Designing a minibinder against senescence marker protein-30

The target is senescence marker protein-30 from Pseudomonadota, possibly a single domain of it. The site combines an exposed β-strand, a neighbouring hydrophobic patch and the loops around them. All structures and binding effects here are computed, not measured, and may be mistaken.

Target sequence: MVALQNGVHLLDFASGELTLLHHPEADRPFNRLNDGKVDRQGRFLFGSMDMREEEPSGALYRLDADLSLHVLKKDIIVSNAPCWSPSGETFYFADTWTGEICAWDYNTATGDLSGERVFCHVDRSEGGAADGATVDSEGYLWNALVYAGKLVRYTPEGKVDRIIEMPVKKVTSVMFGGENLDVLYVTSMAQPPLPRFPEDNQLRGSLFAIYDLGVTGVAERRFAG

Starting binder, 63 residues: MIRIQAFLPESDEDRRNQTAEQVRQILQEVYPEATITARDEGDKVVADVTYPDGEAFIFENIR

A model of the two together, with the target as the first chain:
């Protein structure tokens, strides 16, 4: 499953062929698709963004196994941080510049969202904002606080548990991997997304691997379609 | 004690070939209260980042 500026596609790994499934934002030429993740049941949730990061022209979508597309939320500037609790019954998501990570009850049978609430307020004191996220096996949410150069671990109740300061400011996402899901991989921007954002230091664009955190991730599911 | 490895893309070979002193200087700016030492181990630069209260981590810049 691949989310491109010109739509959602299936990628055939053997042939390299792309098949267009949906182009839900064909009438919004300044939008692109951004963050996404597969739920515990194999549904693909993904969101779009305004490439200028100014207008709430984006939306959150769900692609079901039958390839039907559903709009879950509108009026998003930058879609980020889709992830689920270990049971899959709580969904987390952020519109990056709101300063909030939100949570919903997630109906695992249907993929419907309900009960929208603020999960936490991110620390914006250093210009940081919520980018990619994942949940570990203890139910704690890890978030890349882009522009602040931090990873923040939140309790299931939305309180800061742990902060890891990274050697670059523009950390973008986090995911557990390794044979035992005990390595935290962290992506970073090589270049700023827009000219108004300053460059980072000489380690910018690195993939980082963090060992010996004492926690593990949750196995990721493939798209069921 | 955590360990952080950095893997720069192949297209950034000049940045991957940073000296131990360059890596030390970058980390010292990021972690101003830490004592940072770094060494070149051929396939990577290894730095020890140590705080006055004894907290520490290892940073590796993989070439």
């Amino acid at each position: 499953m691949v989310a491109l500026q010109n739509g959602v596609h299936l990628l055939d790994f053997a042939s390299g062929e792309l098949t267009l499934l949906h182009h839900p934002e064909a009438d919004r030429p300044f939008n692109r698709l951004n963050d996404g993740k597969v739920d515990r049941q194999g549904r693909f949730l993904f969101g779009s963004m305004d490439m200028r990061e100014e207008e709430p022209s984006g939306a959150l979508y769900r692609l079901d196994a039958d390839l039907s597309l559903h709009v879950l939320k509108k009026d998003i500037i930058v879609s980020n941080a889709p992830c689920w609790s270990p049971s899959g019954e709580t969904f987390y998501f952020a519109d990056t510049w709101t300063g909030e990570i939100c949570a919903w009850d997630y109906n695992t049978a249907t993929g419907d969202l309900s009960g929208e609430r603020v999960f936490c307020h991110v620390d914006r004191s250093e210009g940081g904002a919520a980018d990619g996220a994942t949940v570990d096996s203890e139910g704690y949410l890890w978030n890349a606080l882009v522009y602040a150069g931090k990873l923040v671990r939140y309790t299931p109740e939305g309180k800061v548990d742990r902060i890891i300061e990274m050697p670059v400011k523009k950390v973008t996402s986090v995911m557990f991997g390794g044979e035992n899901l005990d390595v935290l991989y962290v992506t970073s921007m090589a270049q700023p997304p827009l000219p108004r954002f300053p460059e980072d230091n000489q380690l910018r664009g690195s993939l980082f691997a963090i060992y010996d955190l004492g926690v593990t991730g949750v196995a990721e599911r493939r798209f069921a379609g | 004690m955590i360990r952080i490895q950095a893997f720069l893309p192949e297209s950034d070979e000049d940045r991957r070939n940073q000296t131990a002193e360059q890596v030390r200087q970058i980390l010292q700016e990021v972690y101003p209260e830490a004592t940072i030492t770094a060494r070149d181990e051929g396939d990577k630069v290894v730095a020890d980042v140590t705080y006055p209260d004894g907290e520490a981590f290892i940073f590796e810049n993989i070439r």

In the starting model, binder Arg3, Gln5 and Phe7 form backbone hydrogen bonds with target Tyr211, Ala209 and Leu207, pairing strand with strand. The binder's helices meet the target loops around Pro167 and Gln202. Each round mutates the best design so far, called the reference, and is judged against it.

Round 1. What would you expect if R15W were applied to the binder? Prediction: Stronger binding, probably. Arg15, in the binder's first helix, hydrogen-bonds to the backbone of target Arg204 but sits near that residue's positive charge. Trp15 gives up the bond, keeps contact with target Gln202 and reaches Leu203, while binder Leu8 leaves target Ser206. Less repulsion and more hydrophobic contact may explain the gain in this setting. R15W is carried forward.

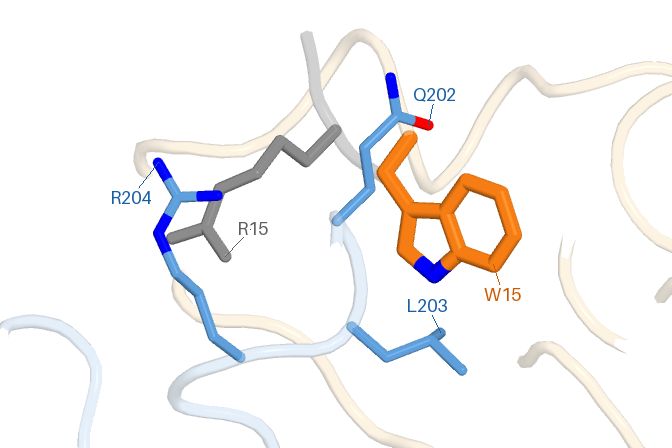
R15W near target Gln202, Leu203 and Arg204, with the old side chain gray, the new one orange and target residues blue. Here and below, any dashes link polar atoms that lie close in one sampled model; the discussion ignores those that don't recur across predictions.

Round 2. How should I2M + F7T rank against the reference? Prediction: Far below it. Binder Ile2 rests against target Ile164, Ile210 and Leu213, and binder Phe7 against target Leu207. With flexible methionine and small, polar threonine in their places, the binder cannot be placed reliably. Disrupted hydrophobic packing is plausible, but neither mutation can be singled out.

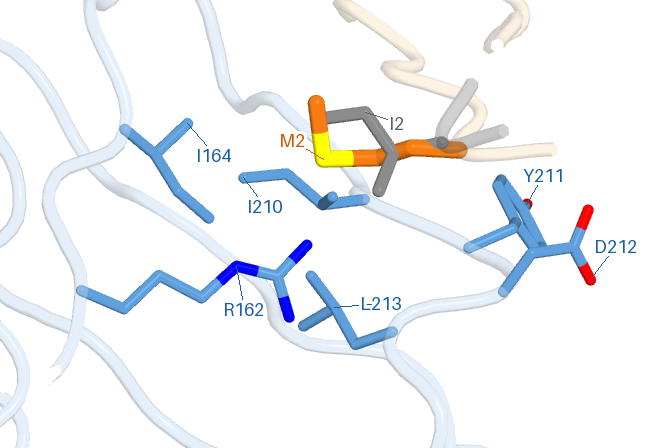
I2M with nearby target residues, including Ile164, Ile210 and Leu213.

Round 3. Does binding rise after L8V? Prediction: No, it stays about flat. Binder Leu8, in a loop, leans on target Leu203, whereas the shorter valine only grazes Gln202, Leu203 and Ser206. That leucine contact appears dispensable, and the reference stands.

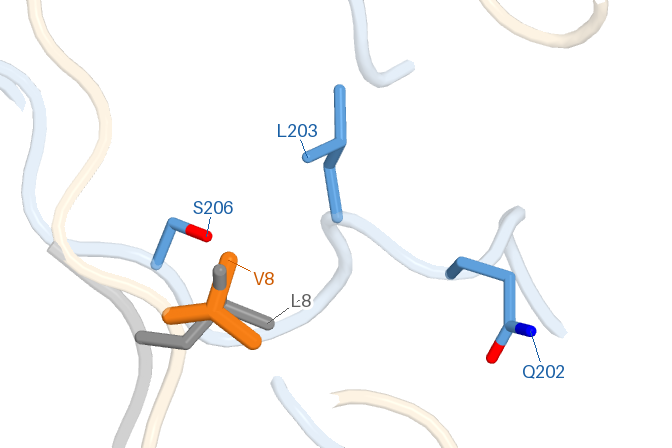
L8V beside target Gln202, Leu203 and Ser206.

Round 4. In the model, does Q18L tighten or loosen the complex? Prediction: It tightens it. Binder loop residue Gln18 hardly reaches target Gln202, but Leu18 settles against it, and binder Trp15 gains contact with target Arg204. Even glutamine has nonpolar methylene groups, and leucine may help by covering them. Q18L joins the reference.

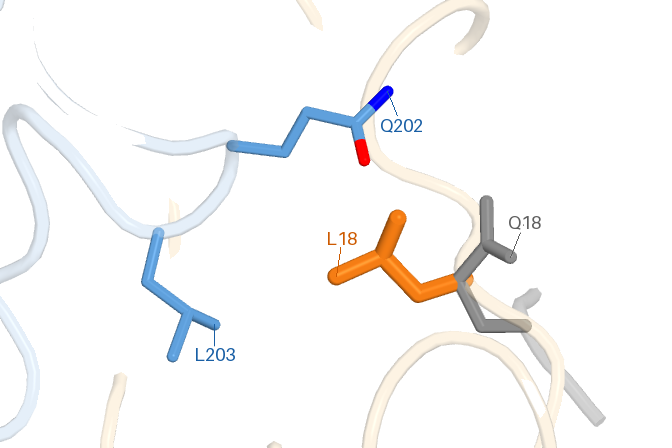
Q18L beside target Gln202 and Leu203.

Round 5. What does F7H do to target engagement? Prediction: Probably no real change. Binder His7 loses phenylalanine's side-chain contact with target Leu207 but keeps the backbone hydrogen bond, suggesting that strand pairing matters more here than the ring's packing. Phe7 stays.

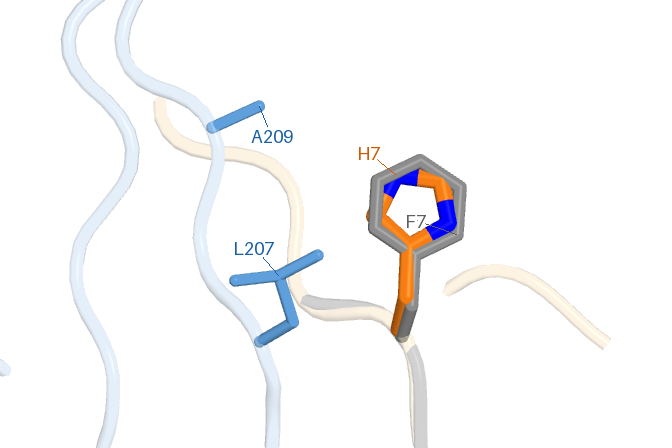
F7H beside target Leu207 and Ala209.

Round 6. If W15R + D53S were built, would it beat the reference? Prediction: Most likely, yes. The restored binder Arg15 hydrogen-bonds to the backbones of target Gln202 and Arg204, despite the nearby like charge. Binder Leu8 shifts from target Leu203 to Ser206, and binder Pro9 leaves target Gly205. Binder position 53 loses a negative charge but has no steady target contact before or after. Arginine may fit better now that Leu18 is present, or Ser53 may help indirectly; the effects cannot be separated. Both mutations are kept.

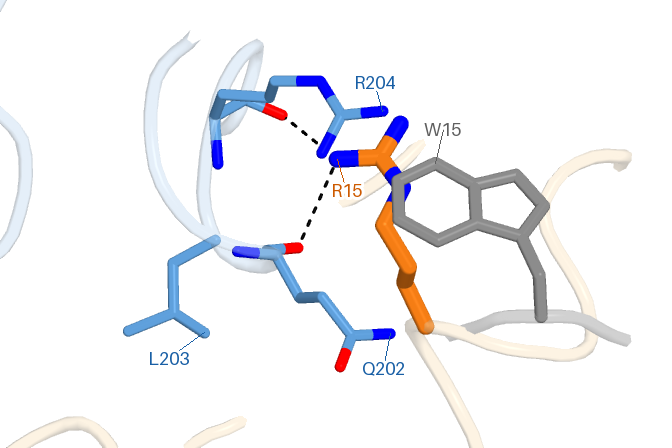
W15R near target Gln202, Leu203 and Arg204, with the old binder laid onto the new pose.

Round 7. What would you expect from A6F? Prediction: Much weaker binding, likely. Ala6, on the binder's pairing strand, sits against target Phe208. Phe6 touches both Phe208 and Leu203 of the target, and binder Leu8 also gains Leu203, but binder Phe59 loses it. The large ring probably crowds a space suited to a methyl group, so a new contact need not mean a better fit. Ala6 stays.

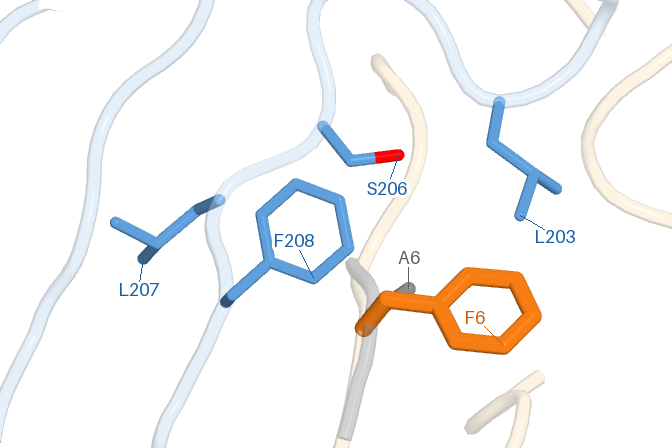
A6F among target Leu203, Ser206, Leu207 and Phe208.

Round 8. Where should F7H rank against the present reference? Prediction: Level with it. Binder His7 again keeps the backbone bond to target Leu207 while shedding the side-chain contact, which appears to matter little in this background too. The mutation is not retained.

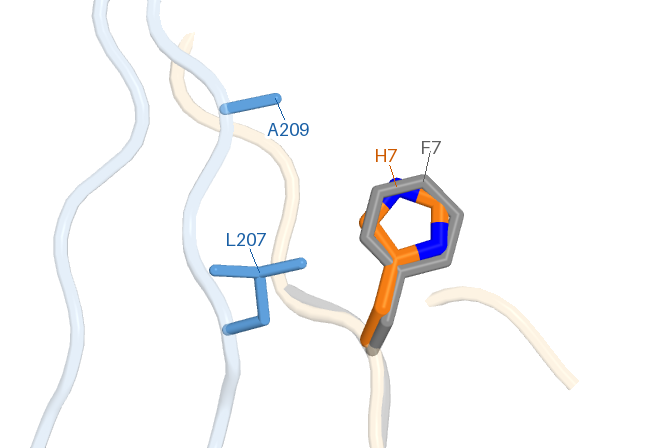
F7H with target Leu207 and Ala209.

Round 9. Does binding rise after L18K? Prediction: No, it holds roughly steady. Binder Lys18 preserves leucine's contact with target Gln202, adds a hydrogen bond to its backbone and reaches Leu203. Binder Tyr31 also gains target Pro167. The cost of drawing a charged group out of water may offset these additions. Leu18 remains.

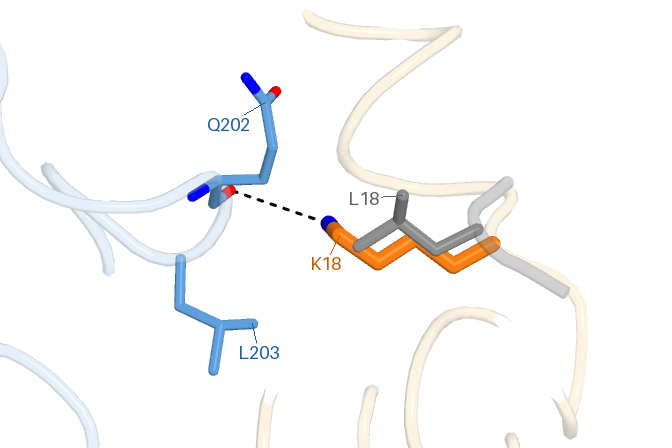
L18K beside target Gln202 and Leu203.

Round 10. Does A6V tighten or loosen the modelled complex? Prediction: It loosens it. Binder Val6 still meets target Phe208, but binder Ile4 loses its own contact with that ring. As with phenylalanine, though less severely, extra bulk seems to disturb a neighbour's packing. The reference keeps alanine.

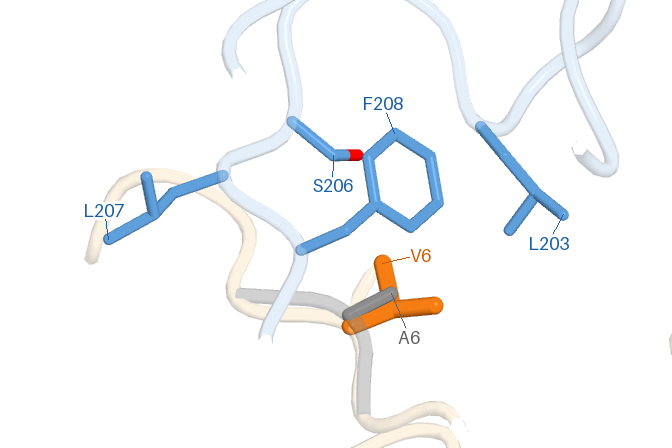
A6V among target Leu203, Ser206, Leu207 and Phe208.

Round 11. What is the consequence of I4V + L18R for engagement? Prediction: Probably weaker engagement. Binder Ile4 spans target Met166, Phe208 and Ile210, and the shorter valine no longer reaches Met166. Binder Arg18 keeps contact with target Gln202 and adds a bond to its backbone, while binder Leu8 and Tyr31 gain target Leu203 and Pro167, respectively. Since lysine is tolerated at position 18, valine is the likelier cause, though it is not tested alone. Neither is kept.

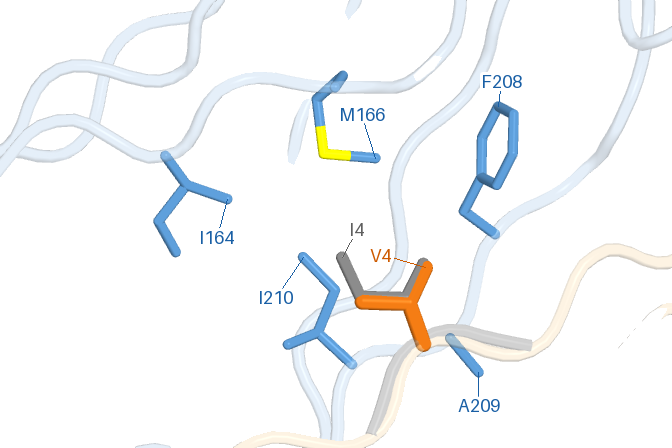
I4V with target residues including Met166, Phe208 and Ile210.

Round 12. Would an I4Q variant outdo the reference? Prediction: Probably not; it would fall far short. Binder Ile4 lies on the hydrophobic patch of target Met166, Phe208 and Ile210, and with glutamine the model finds no convincing bound arrangement. Burying a polar amide there without hydrogen-bond partners is presumably costly. Ile4 stays.

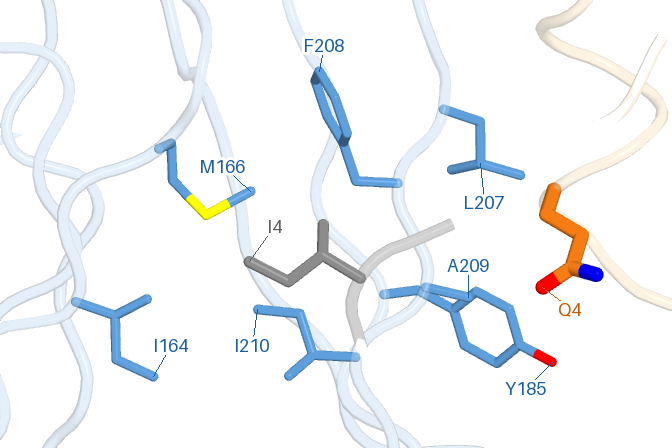
I4Q laid onto the earlier design's pose, near target residues including Met166, Phe208 and Ile210.

Round 13. What would you expect if the binder carried F7H + T19S? Prediction: Roughly unchanged binding. This time binder His7 retains both the backbone bond and the side-chain contact with target Leu207. Binder loop position 19 makes no lasting target contact as either threonine or serine. With so little altered at the interface, a tie is reasonable, and the reference stands.

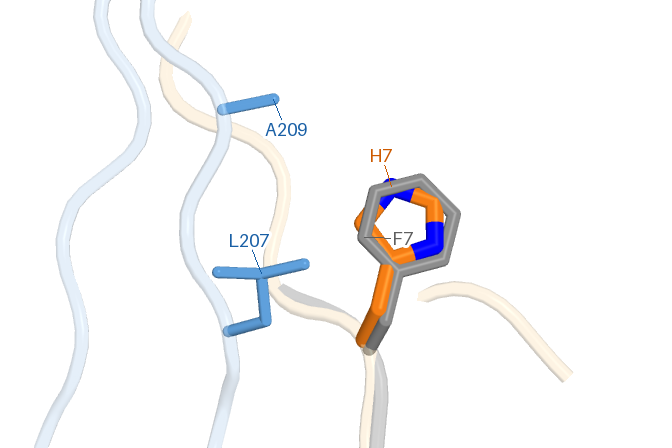
F7H next to target Leu207 and Ala209.

Round 14. How should L18W + F59Y be ranked? Prediction: Below the reference. Binder Trp18 keeps target Gln202 and adds Leu203, while binder Tyr59 touches target Pro167 and Leu203 as phenylalanine does. Binder Leu8 and Tyr31 gain contacts, but binder Ile26 loses target Asn201. The larger ring or the added hydroxyl may shift the binder unfavorably, although the contacts do not settle the cause. Both are dropped.

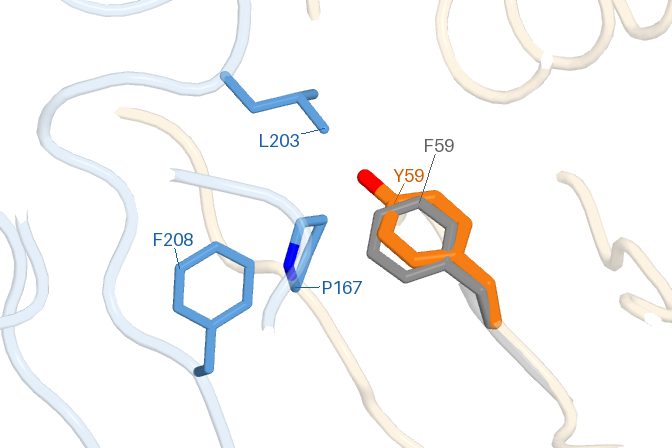
F59Y beside target Pro167, Leu203 and Phe208.

Round 15. Does F7Y raise binding? Prediction: No, it stays about level. Binder Tyr7 keeps the backbone bond to target Leu207 and loses the side-chain packing. Like histidine, it suggests that the choice of ring matters little while the strands stay paired. Phe7 remains.

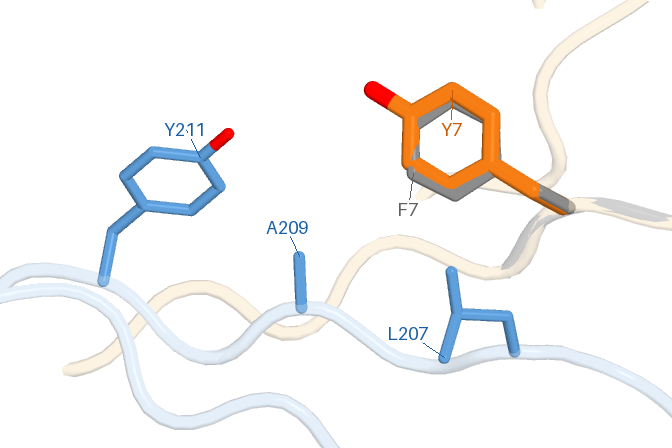
F7Y beside target Leu207, Ala209 and Tyr211.

Round 16. In the model, does I4Y + R15S tighten or loosen the complex? Prediction: The complex loosens. Binder Tyr4 keeps target Ile210 but trades Met166 and Phe208 for Ile164, and binder Ile2 loses target Ile210 and Leu213. Binder Ser15 escapes the charge repulsion and still bonds to the backbone of target Gln202, but no longer to Arg204. New contacts from binder Pro9 to target Gly205 and binder Phe59 to target Phe208 apparently fail to compensate. Either mutation could be responsible, and neither is kept.

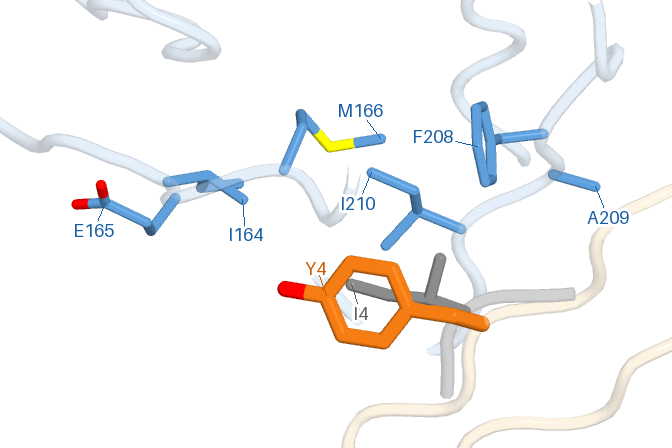
I4Y with target residues including Ile164, Met166, Phe208 and Ile210.

Round 17. How does A34S affect target engagement? Prediction: Probably not at all. Neither alanine nor serine at this binder loop position stays in touch with the target, so the added hydroxyl has no evident partner there. The reference is unchanged.

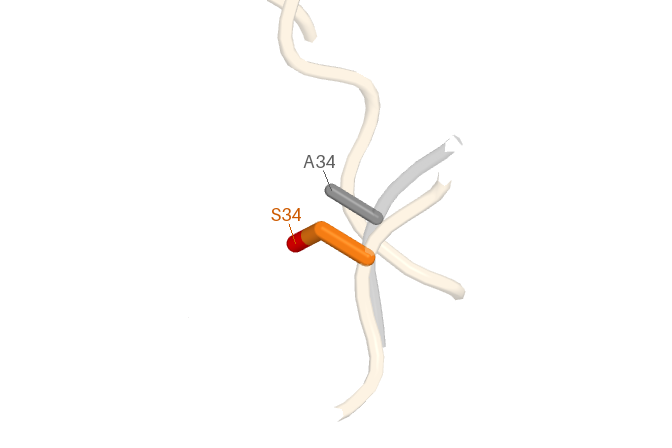
A34S, with no target residue close enough to be drawn.

Round 18. If V30L + F59Y were built, would it beat the reference? Prediction: Probably not; it would trail by a wide margin. Binder positions 30 and 59 both touch target Pro167 before and after, and Tyr59 keeps target Leu203. Binder Ile26 again loses target Asn201, binder Leu8 moves from target Ser206 to Leu203, and binder Pro9 gains target Gly205. Enlarging both side chains may crowd the rigid proline. Both variants containing Tyr59 fare worse, but neither isolates it. The pair is discarded.

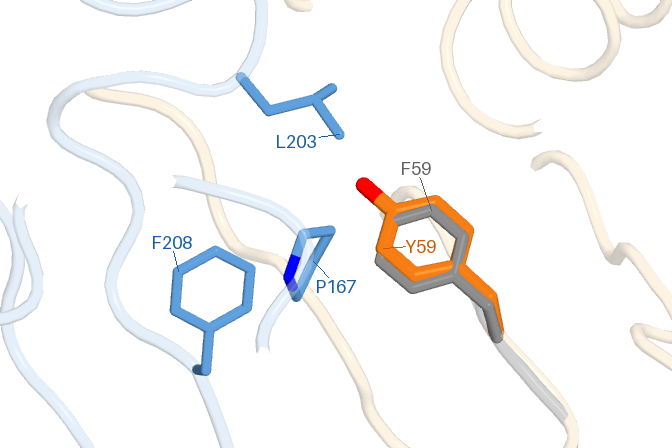
F59Y with target Pro167, Leu203 and Phe208.

The best design is the one from round 6, predicted to bind far better than the start. Because binder position 15 returns to arginine, its net mutations are Q18L + D53S.

Final binder: MIRIQAFLPESDEDRRNLTAEQVRQILQEVYPEATITARDEGDKVVADVTYPSGEAFIFENIR

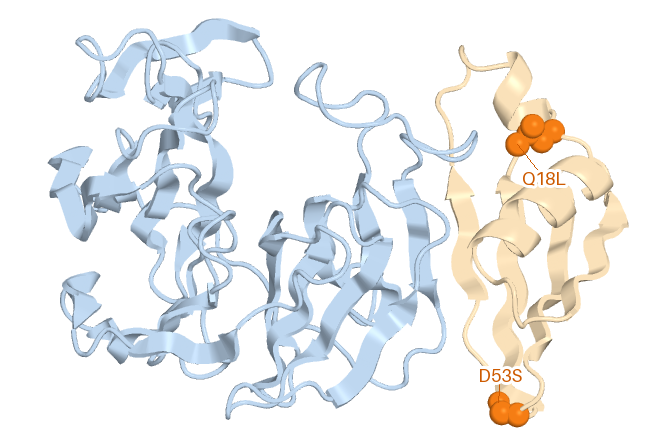
The whole final complex, with the target pale blue, the binder pale orange and the side chains changed by Q18L + D53S as orange spheres.

What, then, does this target want? The predictions favor a binder strand whose positions 3, 5 and 7 pair through the backbone with target Tyr211, Ala209 and Leu207. Between them, they favor isoleucine at binder position 4, covering target Met166, Phe208 and Ile210, and a small alanine at binder position 6. The best model surrounds these with the binder's hydrophobic Ile2, Ile26, Val30 and Phe59, and binder Tyr31 bonds to the backbone of target Glu165.

Near target Gln202, the predictions favor a side chain at binder position 18 that rests against it, with leucine and lysine about equal. Binder position 15 is less settled: tryptophan helps at first, yet backbone-bonding arginine features in the best design alongside Leu18 and Ser53. Binder position 7 accepts phenylalanine, histidine or tyrosine, and positions 8, 19 and 34 tolerate the modest changes tried. The predictions argue against extra bulk at binder position 6 and a polar amide at 4. Less certainly, because the mutations come in pairs, they also disfavor resizing position 4, enlarging 30 and 59, and combining Met2 with Thr7.